User: The target is matrix metalloproteinase-19 from the aphid Schizaphis graminum, possibly just one domain of it.

Target sequence: MDYGFPHFVNKVDAVMIHGIPQITYLFSGEYFWVYDDQHKLLLQRHRSIKEHFKGVKTPIDDVLTWKSGDTYFFTGNQYWKFNHKHNTTENGYPKNAAEFLLGCNP

Starting nanobody: QVQLVESGGGLVQPGGSLRLSCAASGFTLRDYDVNWYRQVPGQGLEWVTSITDDGVTEYADSVKGRFTVSRDNPKSTVSLQMNSLKPEDTGVYYCMAINIRGILIIHWGQGTQVTVSS

What site does the nanobody cover?

Expert: It lies across strands and loops centered on the target's Leu41 to Arg47. The binder's framework residues Tyr37, Leu45 and Trp108 surround target Leu41, CDR1 and CDR2 meet target Gln44, Arg45 and Arg47, and CDR3 covers target Ile23, Phe32 and Leu43. Numbering is sequential along each chain, not by an antibody scheme. All structures and binding outcomes here are computed, not measured.

User: With the start as the baseline, what do Ser50→Asn, Met96→Ala, Leu104→Phe and Ile106→Val do in the binder?

Expert: Met96 and Leu104 rest on target Leu43 and Ile23, respectively, while Ser50 grazes target Arg45 and Ile106 grazes Leu43. The mutant ranks lower. It cannot be placed reliably, so lost hydrophobic cover over Leu43 is only a possible cause.

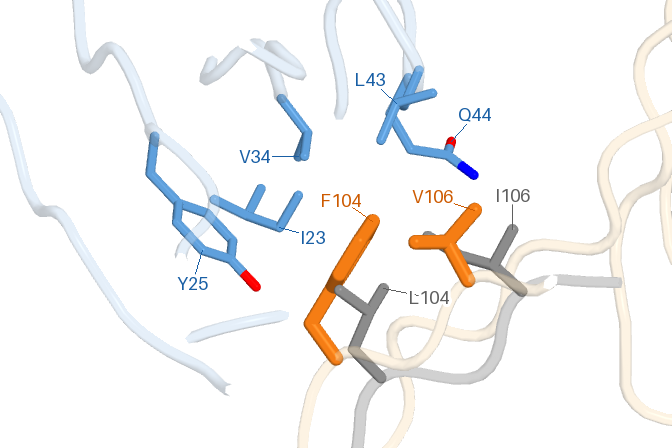
Leu104→Phe and Ile106→Val near target Ile23 and Leu43, with old side chains gray, new ones orange and target residues blue. Here and below, any dashes link polar atoms that lie close in one sampled model; a bond that most other predictions lack is treated as absent in the text.

User: What about Asp33→Ser, Asp53→Ala, Met96→Gln and Ile98→Met?

Expert: Both aspartates form salt bridges with target Arg47, and Met96 and Ile98 lie against target Leu43. Predicted binding is far worse, with no dependable pose. Removing both charges while disturbing a hydrophobic contact may weaken two anchors at once.

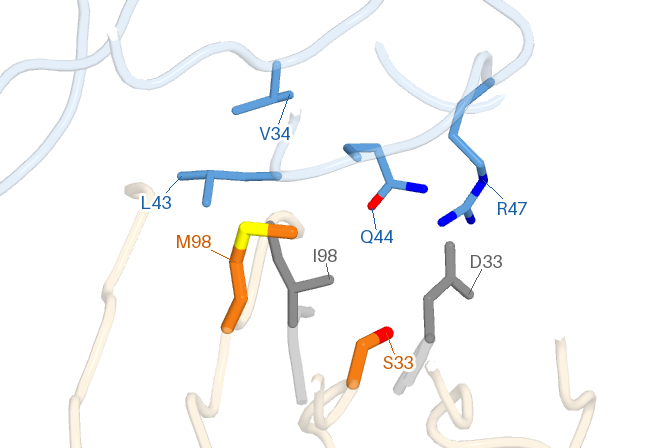
Ile98→Met and Asp33→Ser beside target Leu43, Gln44 and Arg47.

User: And Asn35→Gly, Ile98→Thr, Ile100→Leu and Gly102→Leu?

Expert: Asn35 hydrogen-bonds to the backbone of target Leu43, a residue Ile98 also touches. Ile100 meets target Phe32 and His52, its backbone bonding to Asn87, and Gly102 skims target His84, Lys85 and Asn87. This mutant ranks far lower. Its placement is uncertain, but glycine lacks a side chain for bonding, and threonine probably suits Leu43 poorly.

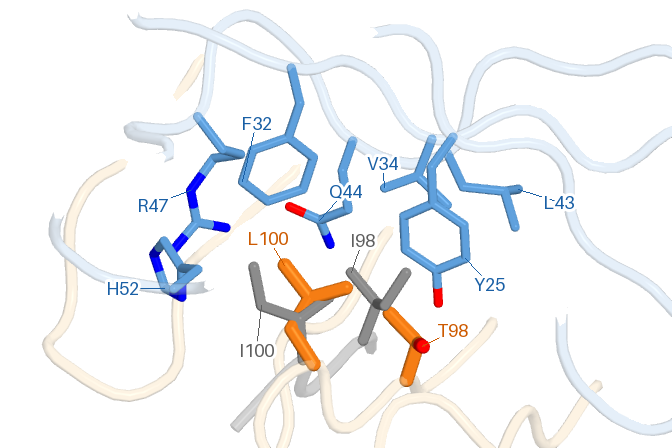
Ile100→Leu and Ile98→Thr with target Phe32, Leu43 and His52.

User: How do Asp33→Thr and Arg101→Asp fare?

Expert: Asp33 hydrogen-bonds to target Gln44 besides pairing with Arg47, and Arg101 only brushes target His52 and Asn87. The pair is predicted to be beneficial and enters the baseline. Thr33 keeps the Gln44 contacts and trades the salt bridge for a hydrogen bond, while Asp101 bonds to His52 and leans on Asn87. Binder Leu104 gains target Ile20, though Ile100 loses His52 and Asn87. A short acid may suit the histidine better than arginine does, but neither replacement is tested alone.

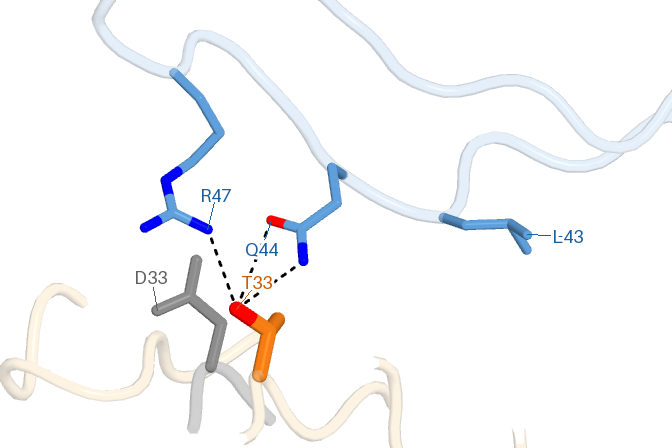
Asp33→Thr beside target Leu43, Gln44 and Arg47.

User: What happens with Thr52→Lys and Asp53→Ile?

Expert: Thr52 sits against target Arg47, and Asp53 pairs with its charge. The mutant ranks far below the baseline. No trustworthy pose emerges, but removing an acid and adding a positive charge beside arginine plausibly turns attraction into repulsion.

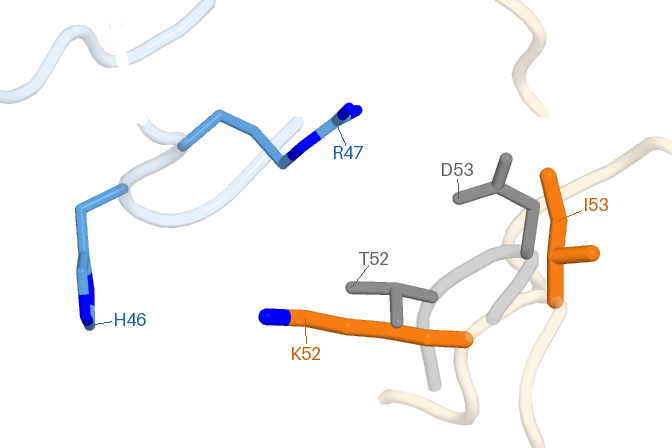
Thr52→Lys and Asp53→Ile near target His46 and Arg47.

User: And Thr28→Asn with Ile100→Leu?

Expert: Thr28 has no lasting partner, while Ile100 now touches target Phe32 and Gln44. These replacements are predicted to be strongly deleterious. Leu100 adds target Tyr25 and Val34, but binder Ile98 loses target Gln44 and binder Leu104 loses target Ile20. Leucine's different branching may shift the surrounding loop.

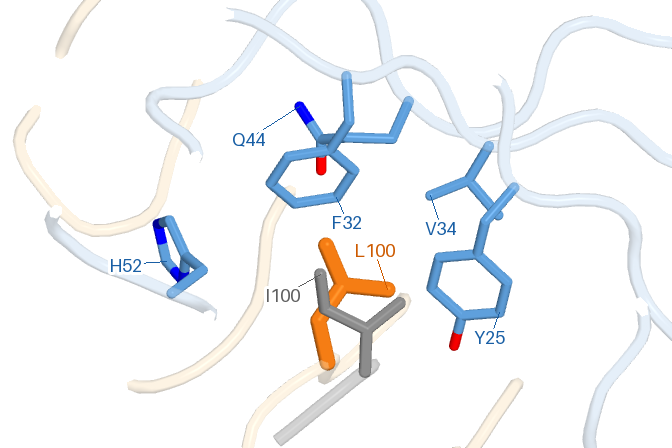
Ile100→Leu among target Tyr25, Phe32, Val34 and Gln44.

User: What of Asp53→Ser and Ile100→Trp?

Expert: Asp53 supplies the salt bridge to target Arg47, and Ile100 lies by target Phe32 and Gln44. The mutant is predicted to bind far worse, and its position is unresolved. The missing charge, crowding by tryptophan, or both could be responsible.

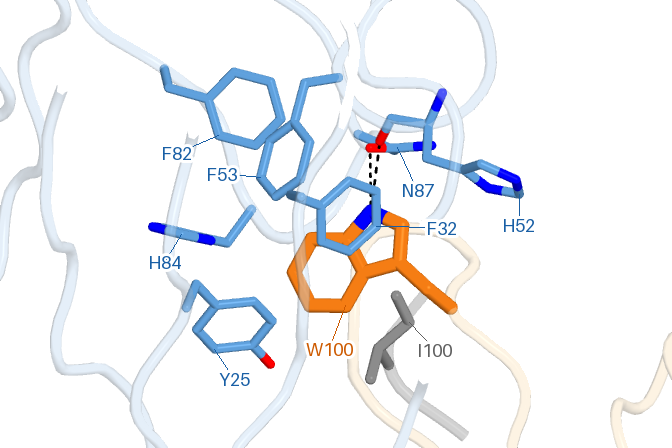
Ile100→Trp with target Tyr25, Phe32, His52 and Asn87.

User: How about Tyr32→Phe and Thr33→Asn?

Expert: Tyr32 makes no consistent contact, whereas Thr33 hydrogen-bonds to target Gln44 and Arg47. This one ranks far lower. Asn33 keeps only the Gln44 bond, binder Thr52 and Asp53 both lose Arg47, and binder Ile98 loses Gln44. Threonine may help hold the arginine where CDR2 can reach it.

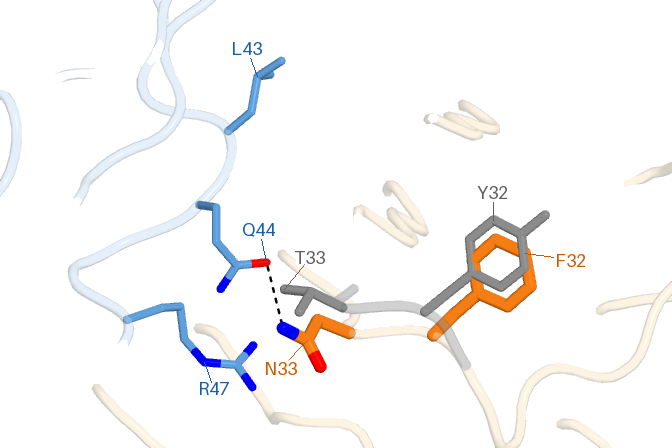
Thr33→Asn and Tyr32→Phe with target Gln44 and Arg47.

User: Suppose the replacements are Thr33→Tyr, Asn35→Tyr, Glu58→Asp and Asp101→Gln?

Expert: All four original residues make polar links to the target: Thr33 to Gln44 and Arg47, Asn35 to the Leu43 backbone, Glu58 to Arg45, and Asp101 to His52. Much worse binding is predicted, without a credible pose. Two tyrosines may be too bulky here, and the shorter acid may fall short of Arg45.

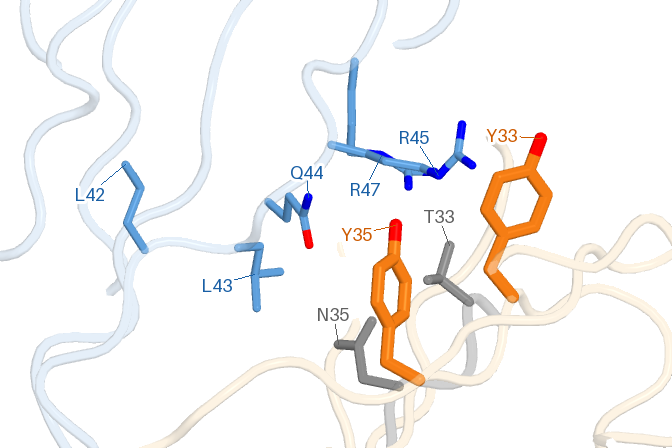
Thr33→Tyr and Asn35→Tyr by target Leu43, Gln44, Arg45 and Arg47.

User: What do Asp53→Glu and Asp101→Glu do?

Expert: Asp53 pairs with target Arg47, and Asp101 meets target His52 and Asn87. The mutant ranks lower. Glu53 retains the salt bridge and Glu101 hydrogen-bonds to both His52 and Asn87, yet binder Thr33 no longer nestles against target Gln44, and Leu104 leaves target Ile20. With charge unchanged, the extra length probably displaces neighbors.

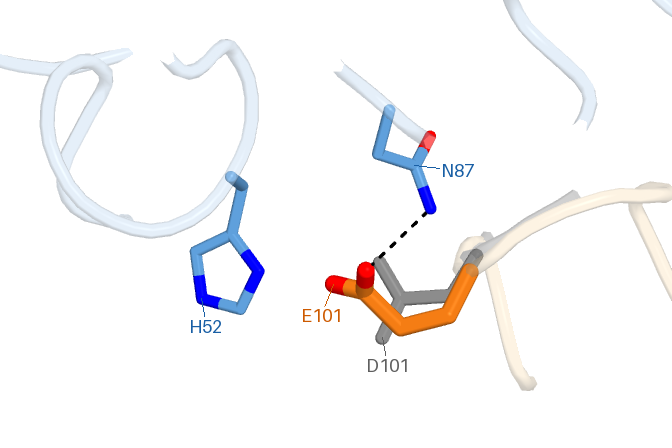
Asp101→Glu beside target His52 and Asn87.

User: And Thr52→Ile, Ile100→Val, Ile103→Glu and Leu104→Tyr?

Expert: Thr52 touches target Arg47, Ile100 target Phe32 and Gln44, and Leu104 target Ile20 and Ile23. Ile103 has no regular partner. The mutant ranks higher, so all four join the baseline.

Ile52 stays against Arg47. Val100 keeps both contacts, adds target Val34 and makes a backbone hydrogen bond to target Tyr25. Tyr104 spreads over target His18, Gly19 and Ile23 and bonds to the Pro21 backbone, while Glu103 makes only glancing contact. The binder's Gly102 backbone gains a bond to His18, although Ile98 loses target Gln44. The smaller valine may let CDR3 settle closer while tyrosine offers both a broad ring and a hydroxyl, but the credit belongs to the set.

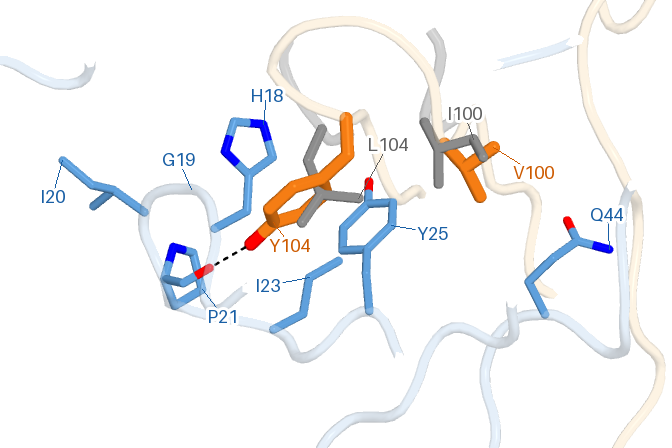
Ile100→Val and Leu104→Tyr with target His18, Pro21, Ile23 and Tyr25.

User: What follows from Thr33→Asp and Val100→Leu?

Expert: Thr33 now engages just target Gln44, and Val100 meets target Tyr25, Phe32, Val34 and Gln44. The combination is predicted to be deleterious. Asp33 regains its salt bridge to target Arg47, and binder Glu103 and Tyr104 add contacts. However, Leu100 lacks the backbone bond to Tyr25, Ile98 loses target Leu43, and Asp101 loses target His52 and Asn87. Disturbing CDR3 seems to outweigh the gains.

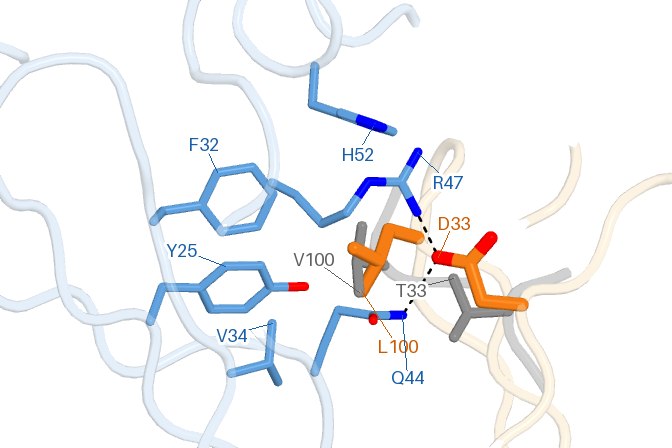
Val100→Leu and Thr33→Asp near target Tyr25, Phe32, Gln44 and Arg47.

User: How do Asp101→Gln and Tyr104→Met compare?

Expert: Asp101 contacts target His52 and Asn87, and Tyr104 spans target His18, Gly19, Pro21 and Ile23. The mutant ranks far lower. Gln101 still bonds to His52, but Met104 reaches only Ile23. The backbone bonds from binder Val100 to target Tyr25 and from Gly102 to target His18 also vanish, suggesting that these CDR3 contacts support one another.

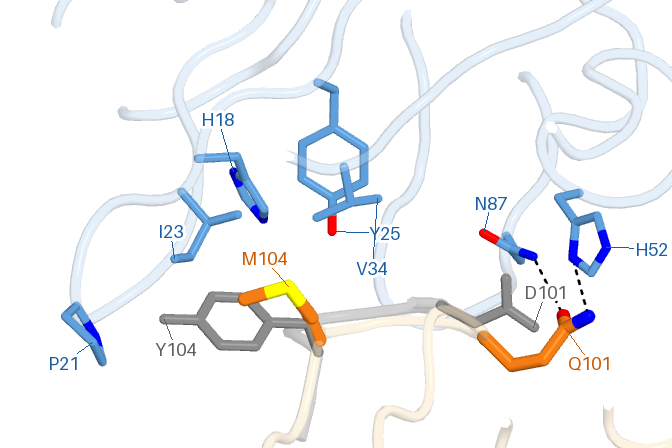
Tyr104→Met and Asp101→Gln with target His18, Ile23, His52 and Asn87.

User: What about Ile52→Pro, Ile98→Met, Gly102→Lys and Tyr104→Pro?

Expert: Ile52 rests on target Arg47 and Ile98 on target Leu43. Gly102 bonds through its backbone to target His18 and Asn87, and Tyr104 covers the target's His18 to Ile23 turn. Binding is predicted to be far worse. Met98 adds target Val34 and Gln44, but both prolines hardly reach the target, Lys102 disengages, and Val100 loses target Tyr25 and Val34. Losing glycine's flexibility and adding a rigid proline probably reshapes CDR3.

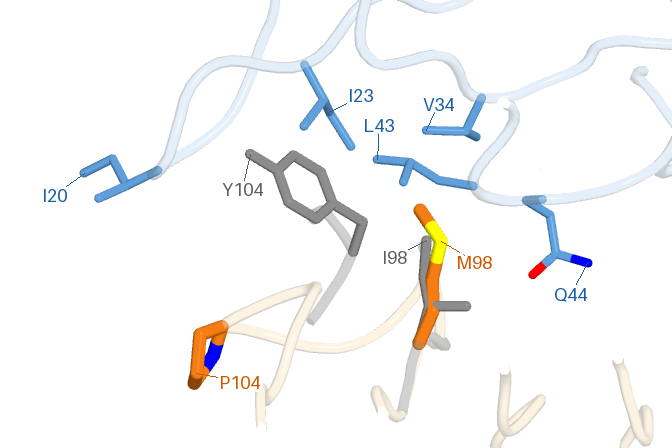
Tyr104→Pro and Ile98→Met near target Ile20, Val34 and Leu43, with the old binder overlaid on the new pose.

User: And Asp31→Ile with Thr33→Asn?

Expert: Asp31 has no stable contact, while Thr33 bonds to and lies against target Gln44. The mutant ranks far lower and has no reliable placement. Asn33 is the likelier cause, given its earlier showing, though it is not isolated.

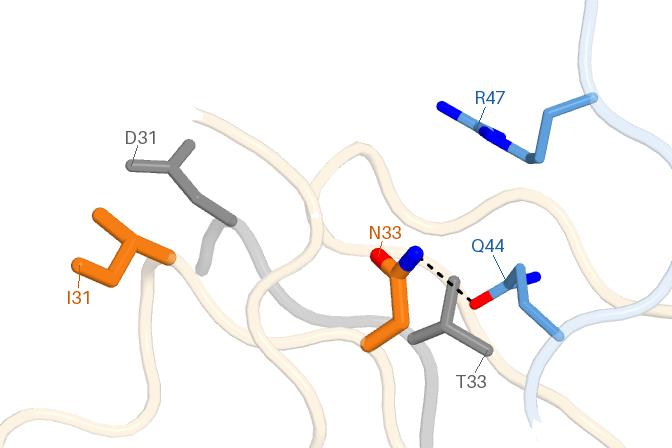
Thr33→Asn and Asp31→Ile with target Gln44 and Arg47.

User: What do Thr28→Pro and Asp31→Ile do?

Expert: Neither original residue consistently touches the target. The pair is predicted to be about neutral, and the baseline stays. The new side chains find no steady partners either. Ile31 thus appears tolerated, which points further to Asn33 in the preceding mutant.

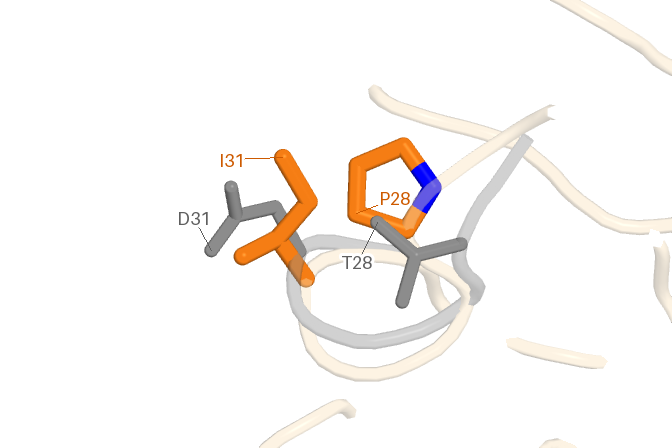
Thr28→Pro and Asp31→Ile, with no target residue near enough to draw.

User: Which design ranks highest overall?

Expert: The one carrying Asp33→Thr, Thr52→Ile, Ile100→Val, Arg101→Asp, Ile103→Glu and Leu104→Tyr. It ranks far above the start, and its interface is predicted with confidence.

Its sequence is: QVQLVESGGGLVQPGGSLRLSCAASGFTLRDYTVNWYRQVPGQGLEWVTSIIDDGVTEYADSVKGRFTVSRDNPKSTVSLQMNSLKPEDTGVYYCMAINVDGEYIIHWGQGTQVTVSS

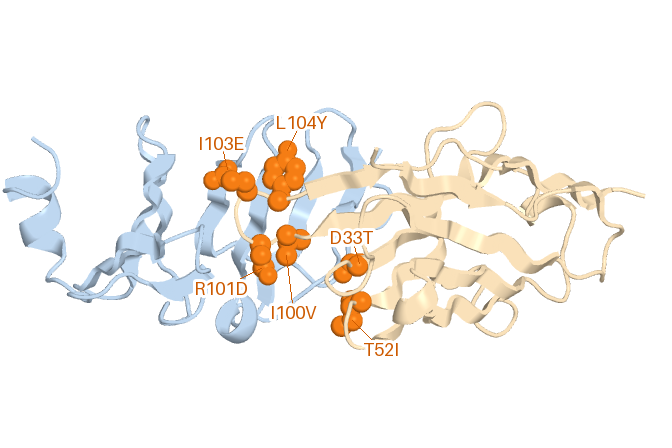
The whole final complex, with the target pale blue, the binder pale orange and side chains that differ from the start as orange spheres.

User: What does this target want from a binder?

Expert: The predictions favor hydrophobic cover for target Leu41, from binder Tyr37, Leu45 and Trp108, and for target Leu43, from Met96 and Ile98. They favor acids facing the arginines, with binder Asp53 at target Arg47 and Glu58 at target Arg45, flanked by nonpolar Ile52 and Trp47. Compact, polar Thr33 and Asn35 suit target Gln44 and the adjoining backbone.

In CDR3, the preferred combination is a small branched valine at 100, a short acid at 101 facing target His52, glycine at 102, and tyrosine at 104 over the target's His18 to Ile23 turn.

Lower-ranking mutants suggest avoiding loss of the acid at binder position 53, leucine or tryptophan at 100, asparagine or tyrosine at 33, large residues at 102, and methionine or proline at 104. Because every mutant combines replacements, these preferences for single positions remain inferences.